Fitting an antibody to the surface of dynein light chain

The antibody in this study covers a patch of dynein light chain where a helix runs out into a loop. The patch offers an exposed methionine, a lysine and a row of backbone groups available for hydrogen bonding, with neighboring loops and strands completing the surface. The binder is an Fv, made of a heavy variable domain (VH) and a light variable domain (VL). All structures and outcomes here are computed rather than measured, with each effect inferred by comparing predicted interfaces.

Target sequence: MADKQAETPAPREKLEAQIKSADMTEDMQQESIEVAQEAMSKFTIEKDIAQHIKRTFDERKGPTWHCIVGRNFGSFVTHETKHFIYFYLGHCAILLFKTQ

Starting design: VH: EVQLVESGGGLVQPGGSLRLSCAASGFTFDDYAAHWVRQAPGKGLEWVAGIIIDYDLKYYADSVKGRFTISADTSKNTAYLQMNSLRAEDTAVYYCARGSEEQGFVFAYWGQGTLVTVSS VL: DIQMTQSPSSLSASVGDRVTITCRASQFLDNDELAWYQQKPGKAPKLLIYGASTLQSGVPSRFSGSGSGTDFTLTISSLQPEDFATYYCQQLKGGTITFGQGTKVEIK

The predicted pose of the binder on its target:
Amino acid sequence: MADKQAETPAPREKLEAQIKSADMTEDMQQESIEVAQEAMSKFTIEKDIAQHIKRTFDERKGPTWHCIVGRNFGSFVTHETKHFIYFYLGHCAILLFKTQ
Amino acid sequence: EVQLVESGGGLVQPGGSLRLSCAASGFTFDDYAAHWVRQAPGKGLEWVAGIIIDYDLKYYADSVKGRFTISADTSKNTAYLQMNSLRAEDTAVYYCARGSEEQGFVFAYWGQGTLVTVSS
Amino acid sequence: DIQMTQSPSSLSASVGDRVTITCRASQFLDNDELAWYQQKPGKAPKLLIYGASTLQSGVPSRFSGSGSGTDFTLTISSLQPEDFATYYCQQLKGGTITFGQGTKVEIK
Repeated sequence: MADKQAETPAPREKLEAQIKSADMTEDMQQESIEVAQEAMSKFTIEKDIAQHIKRTFDERKGPTWHCIVGRNFGSFVTHETKHFIYFYLGHCAILLFKTQ
Repeated sequence: EVQLVESGGGLVQPGGSLRLSCAASGFTFDDYAAHWVRQAPGKGLEWVAGIIIDYDLKYYADSVKGRFTISADTSKNTAYLQMNSLRAEDTAVYYCARGSEEQGFVFAYWGQGTLVTVSS
Repeated sequence: DIQMTQSPSSLSASVGDRVTITCRASQFLDNDELAWYQQKPGKAPKLLIYGASTLQSGVPSRFSGSGSGTDFTLTISSLQPEDFATYYCQQLKGGTITFGQGTKVEIK
């Protein structure tokens, strides 16, 4: 428990992630970060990044997911319990949540 | 005209350090990803590291994690690769590359390369 | 990591020949996760094809890319003197990049 940091000695893609708010299982939080890192490596345009993340989660977890990608935005949303995360990758803010 | 110019290569002993620079002109680096790709003499291409500059988001190959650091200074329109704990297998020509407008990890522009030799 | 295996490692061909180079990924790739590069001796690589089949601006139409999933092909329909070079495929899945080992195209 206290030494889990010793298992990640090398720089990793997710080392830049900062979770700001979550109502989501730890496994799904990690998956959200990994899918976002993939999306940001594939696409430069924020709407294409958001589209990739949303579609990946719809496919893997079932619809209906919503994703917003940007630097500074305010949001107030209603989400399905245990299906909400807001995090940063570097300076990129990512909001991901499920409805119905 | 888009240009990338690498500098900082040279001869260094094992365990040493070296800093490579990639100066960009003809475009603003801030909007793009910058990468380092190396090629050992007579060998193929190996991606080393990338940075999405506007987000300061960094990616590394497993072979260099913990030893190399990619960074950018937007005021100088320049990307950097700090290489520490250098090994003989790091000997290569190091290319700076820029991502395309659509895909940051597709290398649309390349510099001429700078040679790094790690030898006693 | 995703391994990229190119075939053949080298080939000899004459001007005017049709040349086919294959690239096999160890995992499934989406079309936008595959690119091809050309490199001449002493020079930096040059992007030829991205998205598996989209020609980069300024690349002659004799170059084409095809395939999907794990198997991808670069074709030069009629080899020209300036096409003698080494060709690399590249994957960009999941924030990692791997190149194939290269295919050297030489004058017969």

Numbering runs sequentially along each chain and follows no antibody scheme. Binder residues carry the label VH or VL, and unlabeled residues belong to the target.

In the starting design, VH Ile52, VH Tyr55 and VH Leu57, all in CDR-H2, gather around Met40, while VH Asp54 pairs with Arg71. CDR-H3 lies along the stretch from Ser41 to Thr44. In CDR-L1, VL Asp30, VL Asp32 and VL Glu33 form salt bridges with Lys42.

The first mutant, VH Tyr55Pro, is strongly disfavored by the calculation relative to the starting design. The tyrosine rests against Met40, His91 and Cys92, hydrogen bonds to Glu46, and pairs its backbone with that of His91. With proline, no reliable complex is predicted. Proline lacks the aromatic ring, the hydroxyl and the backbone NH, and it restricts the loop, so several losses probably combine.

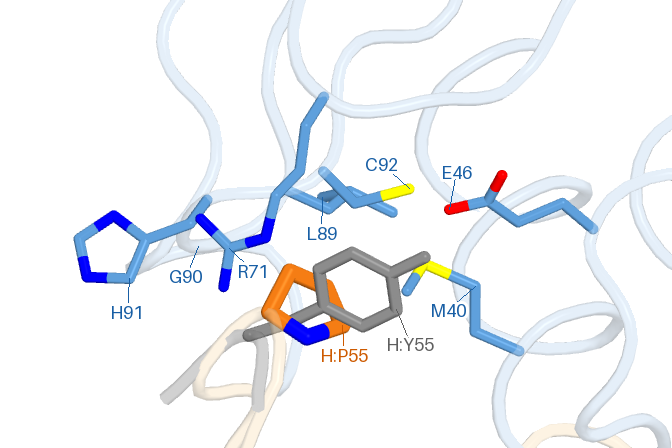
VH Tyr55Pro is overlaid on the earlier pose near Met40, Glu46 and His91, with the old side chain gray, the new one orange and target residues blue. These views use one predicted model apiece and draw its polar contacts as dashes; the text goes by what most predictions agree on, which may be fewer bonds.

The next mutant pairs VH Leu57Phe with VH Phe105Tyr, and the calculation strongly disfavors it. VH Leu57 normally lies against Met40 and Leu89, and VH Phe105 against Ser41. Both edits add bulk, but the mutant cannot be placed with confidence, so there are no new contacts to show which is responsible.

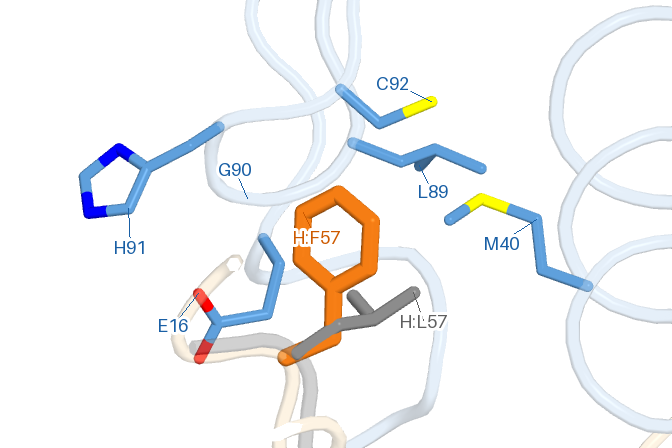
VH Leu57Phe is superimposed on the earlier pose beside Met40 and Leu89.

Combining VH Tyr55Glu, VH Ser100Trp, VH Phe105Leu and VL Leu92Pro is also heavily disfavored. No dependable binding mode emerges. Glutamate puts a negative charge where the tyrosine meets Glu46, a plausible source of repulsion. However, the other edits alter residues that touch or graze Ser41, Lys42 and Thr44, and any of them could contribute.

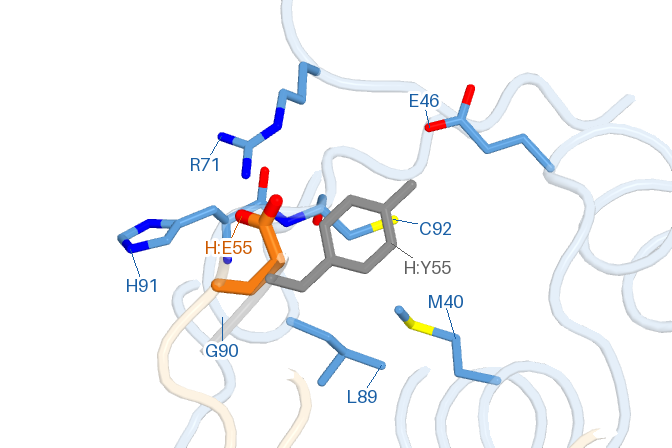
VH Tyr55Glu is laid onto the earlier pose among Met40, Glu46, Arg71 and His91.

A mutant with VH Leu57Phe and VL Gly94Ala is disfavored by a wide margin. VL Gly94, in CDR-L3, only brushes Glu38 and Ser41, and the mutant's position on the target is uncertain. The recurrence of VH Leu57Phe casts suspicion on the change beside Met40 and Leu89, although the loop may also need the flexibility of glycine.

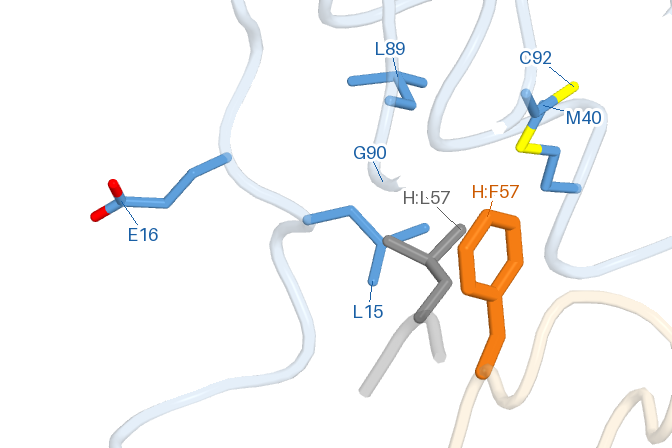
VH Leu57Phe is shown with Glu16, Met40 and Leu89.

The calculation strongly disfavors the set VH Glu101Asp, VH Gln103Glu, VH Phe107Ala and VL Leu29Ile. Before the edits, the backbone of VH Glu101 bonds to Thr44, and the side chain of VH Gln103 bonds to the backbone of Lys42. The other two positions make no lasting contact. Glutamate cannot donate a hydrogen bond as glutamine can, which may matter, but without a trustworthy structure the cause stays open.

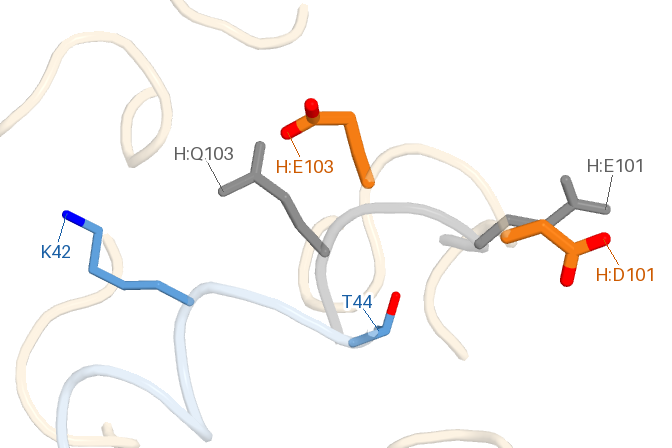
VH Gln103Glu and VH Glu101Asp are overlaid on the earlier pose next to Lys42 and Thr44.

Together, VH Ile52Phe, VH Asp54Glu, VH Tyr55Gln and VH Gly104Gln are sharply disfavored, and the starting design remains the best design so far. This mutant rebuilds much of the CDR-H2 surface facing Met40 and Arg71 and adds a side chain near Thr44. It finds no convincing placement. Loss of the tyrosine ring is a reasonable suspect, though it is not isolated.

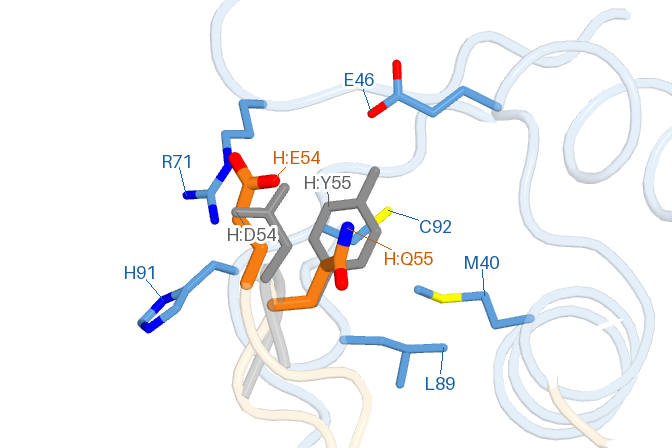
VH Tyr55Gln and VH Asp54Glu are placed on the earlier pose near Met40, Glu46 and Arg71.

The mutant carrying VH Ala34Val, VH Ile52Leu, VH Asp54Gln and VH Gly104Asn is favored by the calculation. Where glycine hardly reaches Thr44, VH Asn104 hydrogen bonds to the backbones of Met40 and Phe43, lies against Thr44, and bonds to it through both side chain and backbone. A short amide can donate and accept hydrogen bonds, which suits the exposed backbone at the end of a helix. Nearby, VH Ser100 and VH Gln103 gain backbone bonds to Thr44 as VH Glu101 loses its own.

Meanwhile, VH Leu52 maintains the contact with Met40, VH Gln54 gives up the salt bridge to Arg71 but keeps its backbone bond, and VH Val34 stays off the target. The asparagine is the likeliest contributor, but the gain belongs to the group. All four edits are carried forward in the new best design so far.

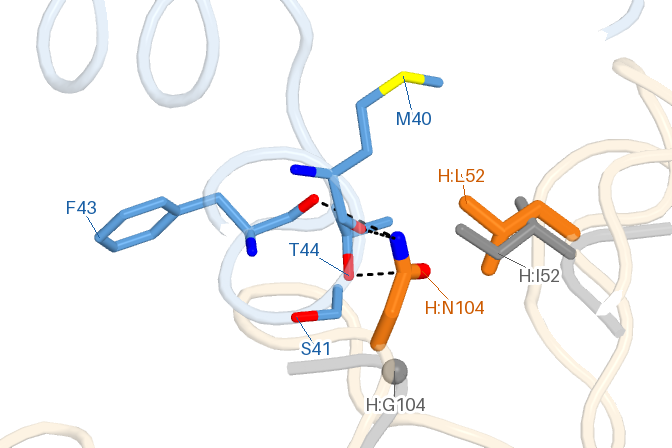
VH Gly104Asn and VH Ile52Leu appear with Met40, Ser41, Phe43 and Thr44.

On this background, VH Tyr55Val, VH Asp56Gln, VH Lys58Trp and VH Phe105Gln are strongly disfavored as a set. The valine touches Met40 and Leu89 but lacks the tyrosine's bonds to Glu46 and His91, and VH Gln105 only skims Ser41, where phenylalanine had both packing and a backbone bond. The antibody shifts, VH Leu57 leaves Met40 and Leu89, and VH Gln54 loses its bond to Arg71. New contacts, including VH Trp58 against Thr8 and Pro11, evidently do not compensate.

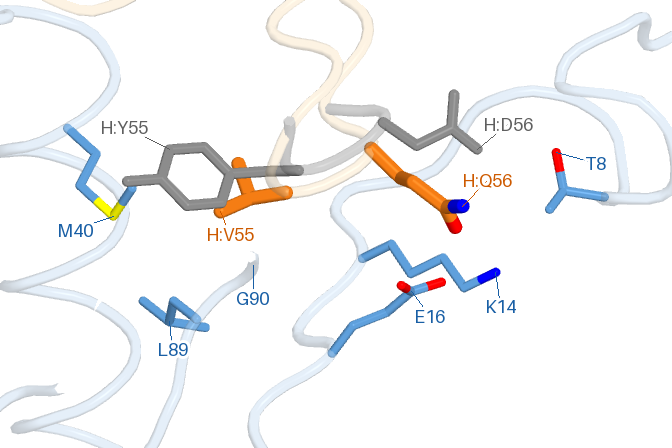
VH Tyr55Val and VH Asp56Gln are shown near Lys14, Glu16, Met40 and Leu89, with the old binder overlaid on the new pose.

Introducing VH Gln54Tyr, VH Tyr55Ser, VH Ser100His and VH Glu102Tyr gives a mutant that the calculation greatly disfavors. VH Tyr54 settles against Arg71 and His91, VH Tyr102 reaches Ile45, and the edited CDR-H3 residues keep their backbone bonds to Thr44. VH Ser55 preserves the backbone bond with His91 but loses the packing around Met40 and the bond to Glu46. Aromatic rings added elsewhere seem unable to replace the one removed.

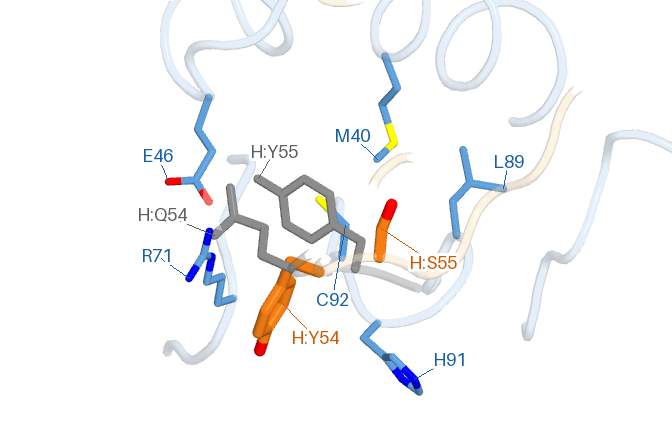
VH Tyr55Ser and VH Gln54Tyr are drawn with Met40, Glu46, Arg71 and His91.

The pair VH Tyr59Phe and VL Asp32Leu is favored. Without its hydroxyl, VH Phe59 loses the hydrogen bonds to the backbones of Gln37 and Ser41 and has no persistent contact. VL Leu32 gives up a salt bridge with Lys42 but stays against Phe43, and VL Leu92 now leans on Lys42. Leucine may be a better neighbor for the Phe43 ring than aspartate, especially with other acidic residues still serving the lysine. The contacts, mostly losses, do not fully explain the gain. Both edits join the best design so far.

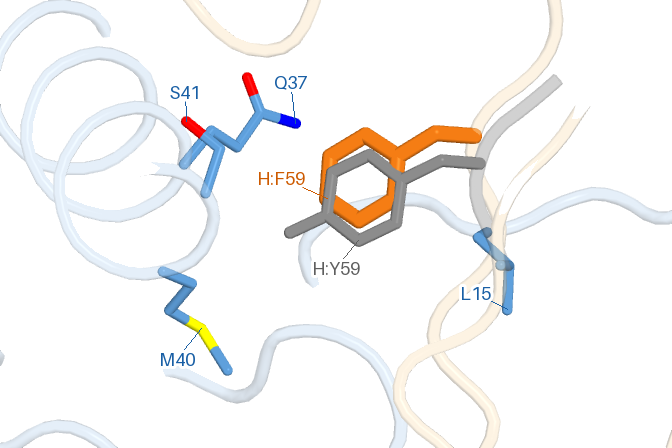
VH Tyr59Phe is seen beside Gln37, Met40 and Ser41.

With VH Asn104Leu and VH Phe105Gln, the design is strongly disfavored. Leucine is close to asparagine in size and still touches Thr44, but the hydrogen bonds to Met40, Phe43 and Thr44 disappear. VH Gln105 remains against Ser41 without the backbone bond. VH Ser100 also loses its bond to Thr44, and VH Gln103 lets go of Lys42, suggesting that the contacts of this loop support one another.

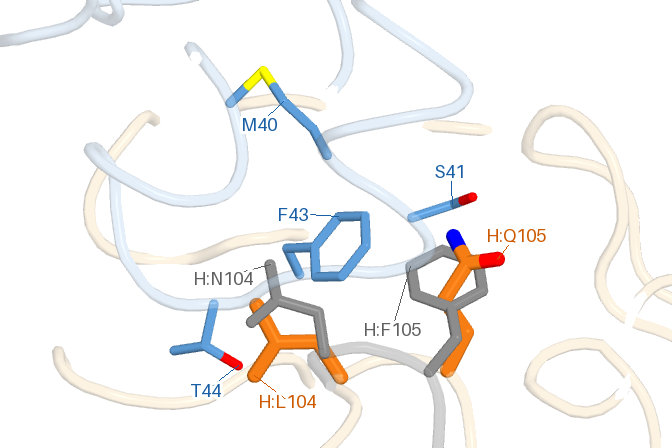
VH Asn104Leu and VH Phe105Gln are shown with Met40, Ser41, Phe43 and Thr44.

Another mutant combines VH Asp56Gly, VH Ser100Ile, VH Phe105Pro and VL Asp30Asn, and it is heavily disfavored. The prediction settles on no clear complex. Proline could disturb the backbone pairing of VH Phe105 with Ser41, and asparagine removes the charge that VL Asp30 offers Lys42, but both explanations rest on the old contacts alone.

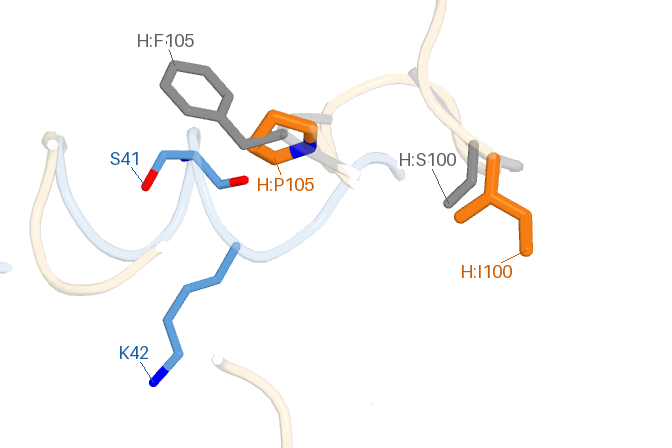
VH Phe105Pro and VH Ser100Ile are superimposed on the earlier pose near Ser41 and Lys42.

The calculation disfavors VH Leu57Ala, VH Ser100Gly, VH Asn104Gly and VL Gly95Arg, taken together, by a large margin. The three shortened residues make only glancing contact, losing the packing against Met40 and Leu89 and their hydrogen bonds around Thr44. VL Arg95 trades a backbone bond to Ser41 for a salt bridge with Glu13 and contact with Gln37. A new charge pair at the edge apparently cannot pay for a hollowed center.

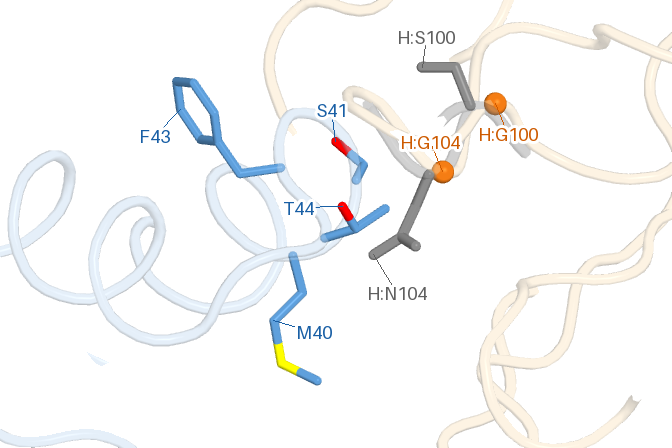
VH Asn104Gly and VH Ser100Gly appear alongside Met40, Ser41, Phe43 and Thr44.

VH Tyr55Ser with VH Gln103Gly is strongly disfavored as well. Serine again holds only the backbone bond with His91, while glycine loses the glutamine's grip on Lys42 and Thr44. Bonds from VH Glu102 to Thr44 and from VL Gly95 to Ser41 also vanish. Because CDR-H2 and CDR-H3 both lose contacts, the penalty cannot be assigned to either edit.

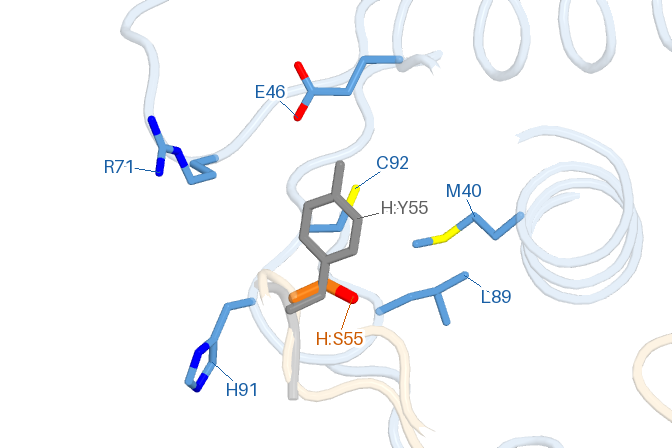
VH Tyr55Ser is drawn among Met40, Glu46, His91 and Cys92.

The single edit VH Phe107Ala is favored by the calculation and enters the best design so far. Neither side chain makes steady contact with the target, and the only contact change is the loss of the VL Gly95 backbone bond to Ser41. The contacts therefore do not explain the result, although a smaller residue might let CDR-H3 sit more comfortably. This edit was part of a strongly disfavored mutant earlier, which shows how little a group's outcome says about each member.

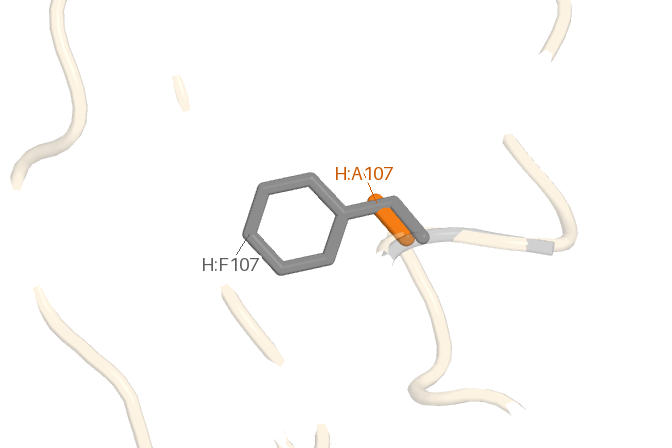
VH Phe107Ala is shown with no target residue close enough to draw.

VH Glu102Asp is neither favored nor disfavored to any clear extent, so glutamate stays. Both residues bond to Thr44 from backbone to backbone, an interaction that plausibly depends little on side-chain length.

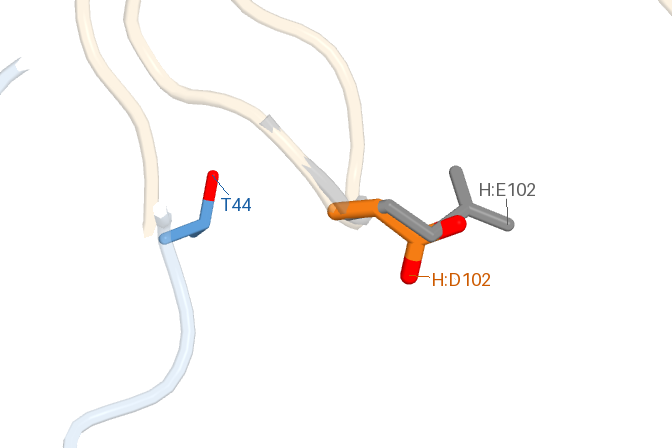
VH Glu102Asp is shown next to Thr44.

For VH Leu57Tyr, the calculation is essentially indifferent, and leucine is retained. Tyrosine keeps the packing against Met40 and Leu89, exchanges contact with Glu16 for Gly90, and adds a hydrogen bond to Gln37, while VH Phe59 comes to rest on Ser41. Extra contacts thus need not improve a design. An aromatic ring fits here, at least on this background, so size alone is a poor explanation for the mutants containing VH Leu57Phe.

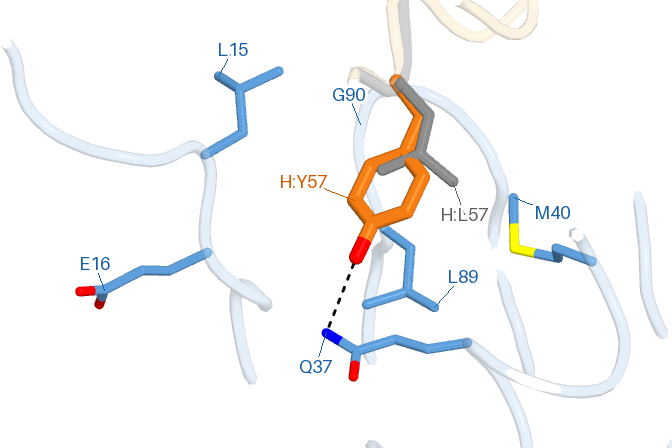
VH Leu57Tyr is seen with Gln37, Met40, Leu89 and Gly90.

The best design overall carries VH Ala34Val, VH Ile52Leu, VH Asp54Gln, VH Tyr59Phe, VH Gly104Asn, VH Phe107Ala and VL Asp32Leu. It is strongly favored over the starting design, and its interface is predicted with confidence.

Final design: VH: EVQLVESGGGLVQPGGSLRLSCAASGFTFDDYAVHWVRQAPGKGLEWVAGILIQYDLKFYADSVKGRFTISADTSKNTAYLQMNSLRAEDTAVYYCARGSEEQNFVAAYWGQGTLVTVSS VL: DIQMTQSPSSLSASVGDRVTITCRASQFLDNLELAWYQQKPGKAPKLLIYGASTLQSGVPSRFSGSGSGTDFTLTISSLQPEDFATYYCQQLKGGTITFGQGTKVEIK

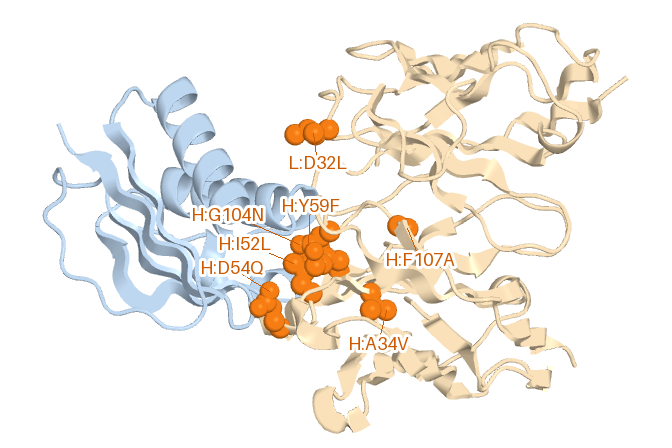
The whole final complex is shown with the target pale blue, the binder pale orange and the side chains that differ from the start as orange spheres.

The predictions favor a binder that surrounds Met40 with nonpolar surface and hydrogen bonds along the stretch from Met40 to Thr44. In CDR-H2, this means leucine at VH 52, leucine or tyrosine at VH 57, and tyrosine at VH 55, whose ring covers Met40 while its hydroxyl reaches Glu46. In CDR-H3, the favored arrangement has serine at VH 100, amide side chains at VH 103 and VH 104, phenylalanine at VH 105 against Ser41, and a small residue at VH 107. Either acidic residue serves at VH 102. The light chain meets Lys42 with acidic residues at VL 30 and VL 33, and Phe43 with leucine at VL 32.

Every mutant that replaces VH Tyr55, VH Gln103, VH Asn104 or VH Phe105 is strongly disfavored, although only VH Tyr55Pro is examined alone. The predictions argue against prolines where the backbone bonds to the target, against trimming these central side chains, and against exchanging their contacts for new ones at the rim.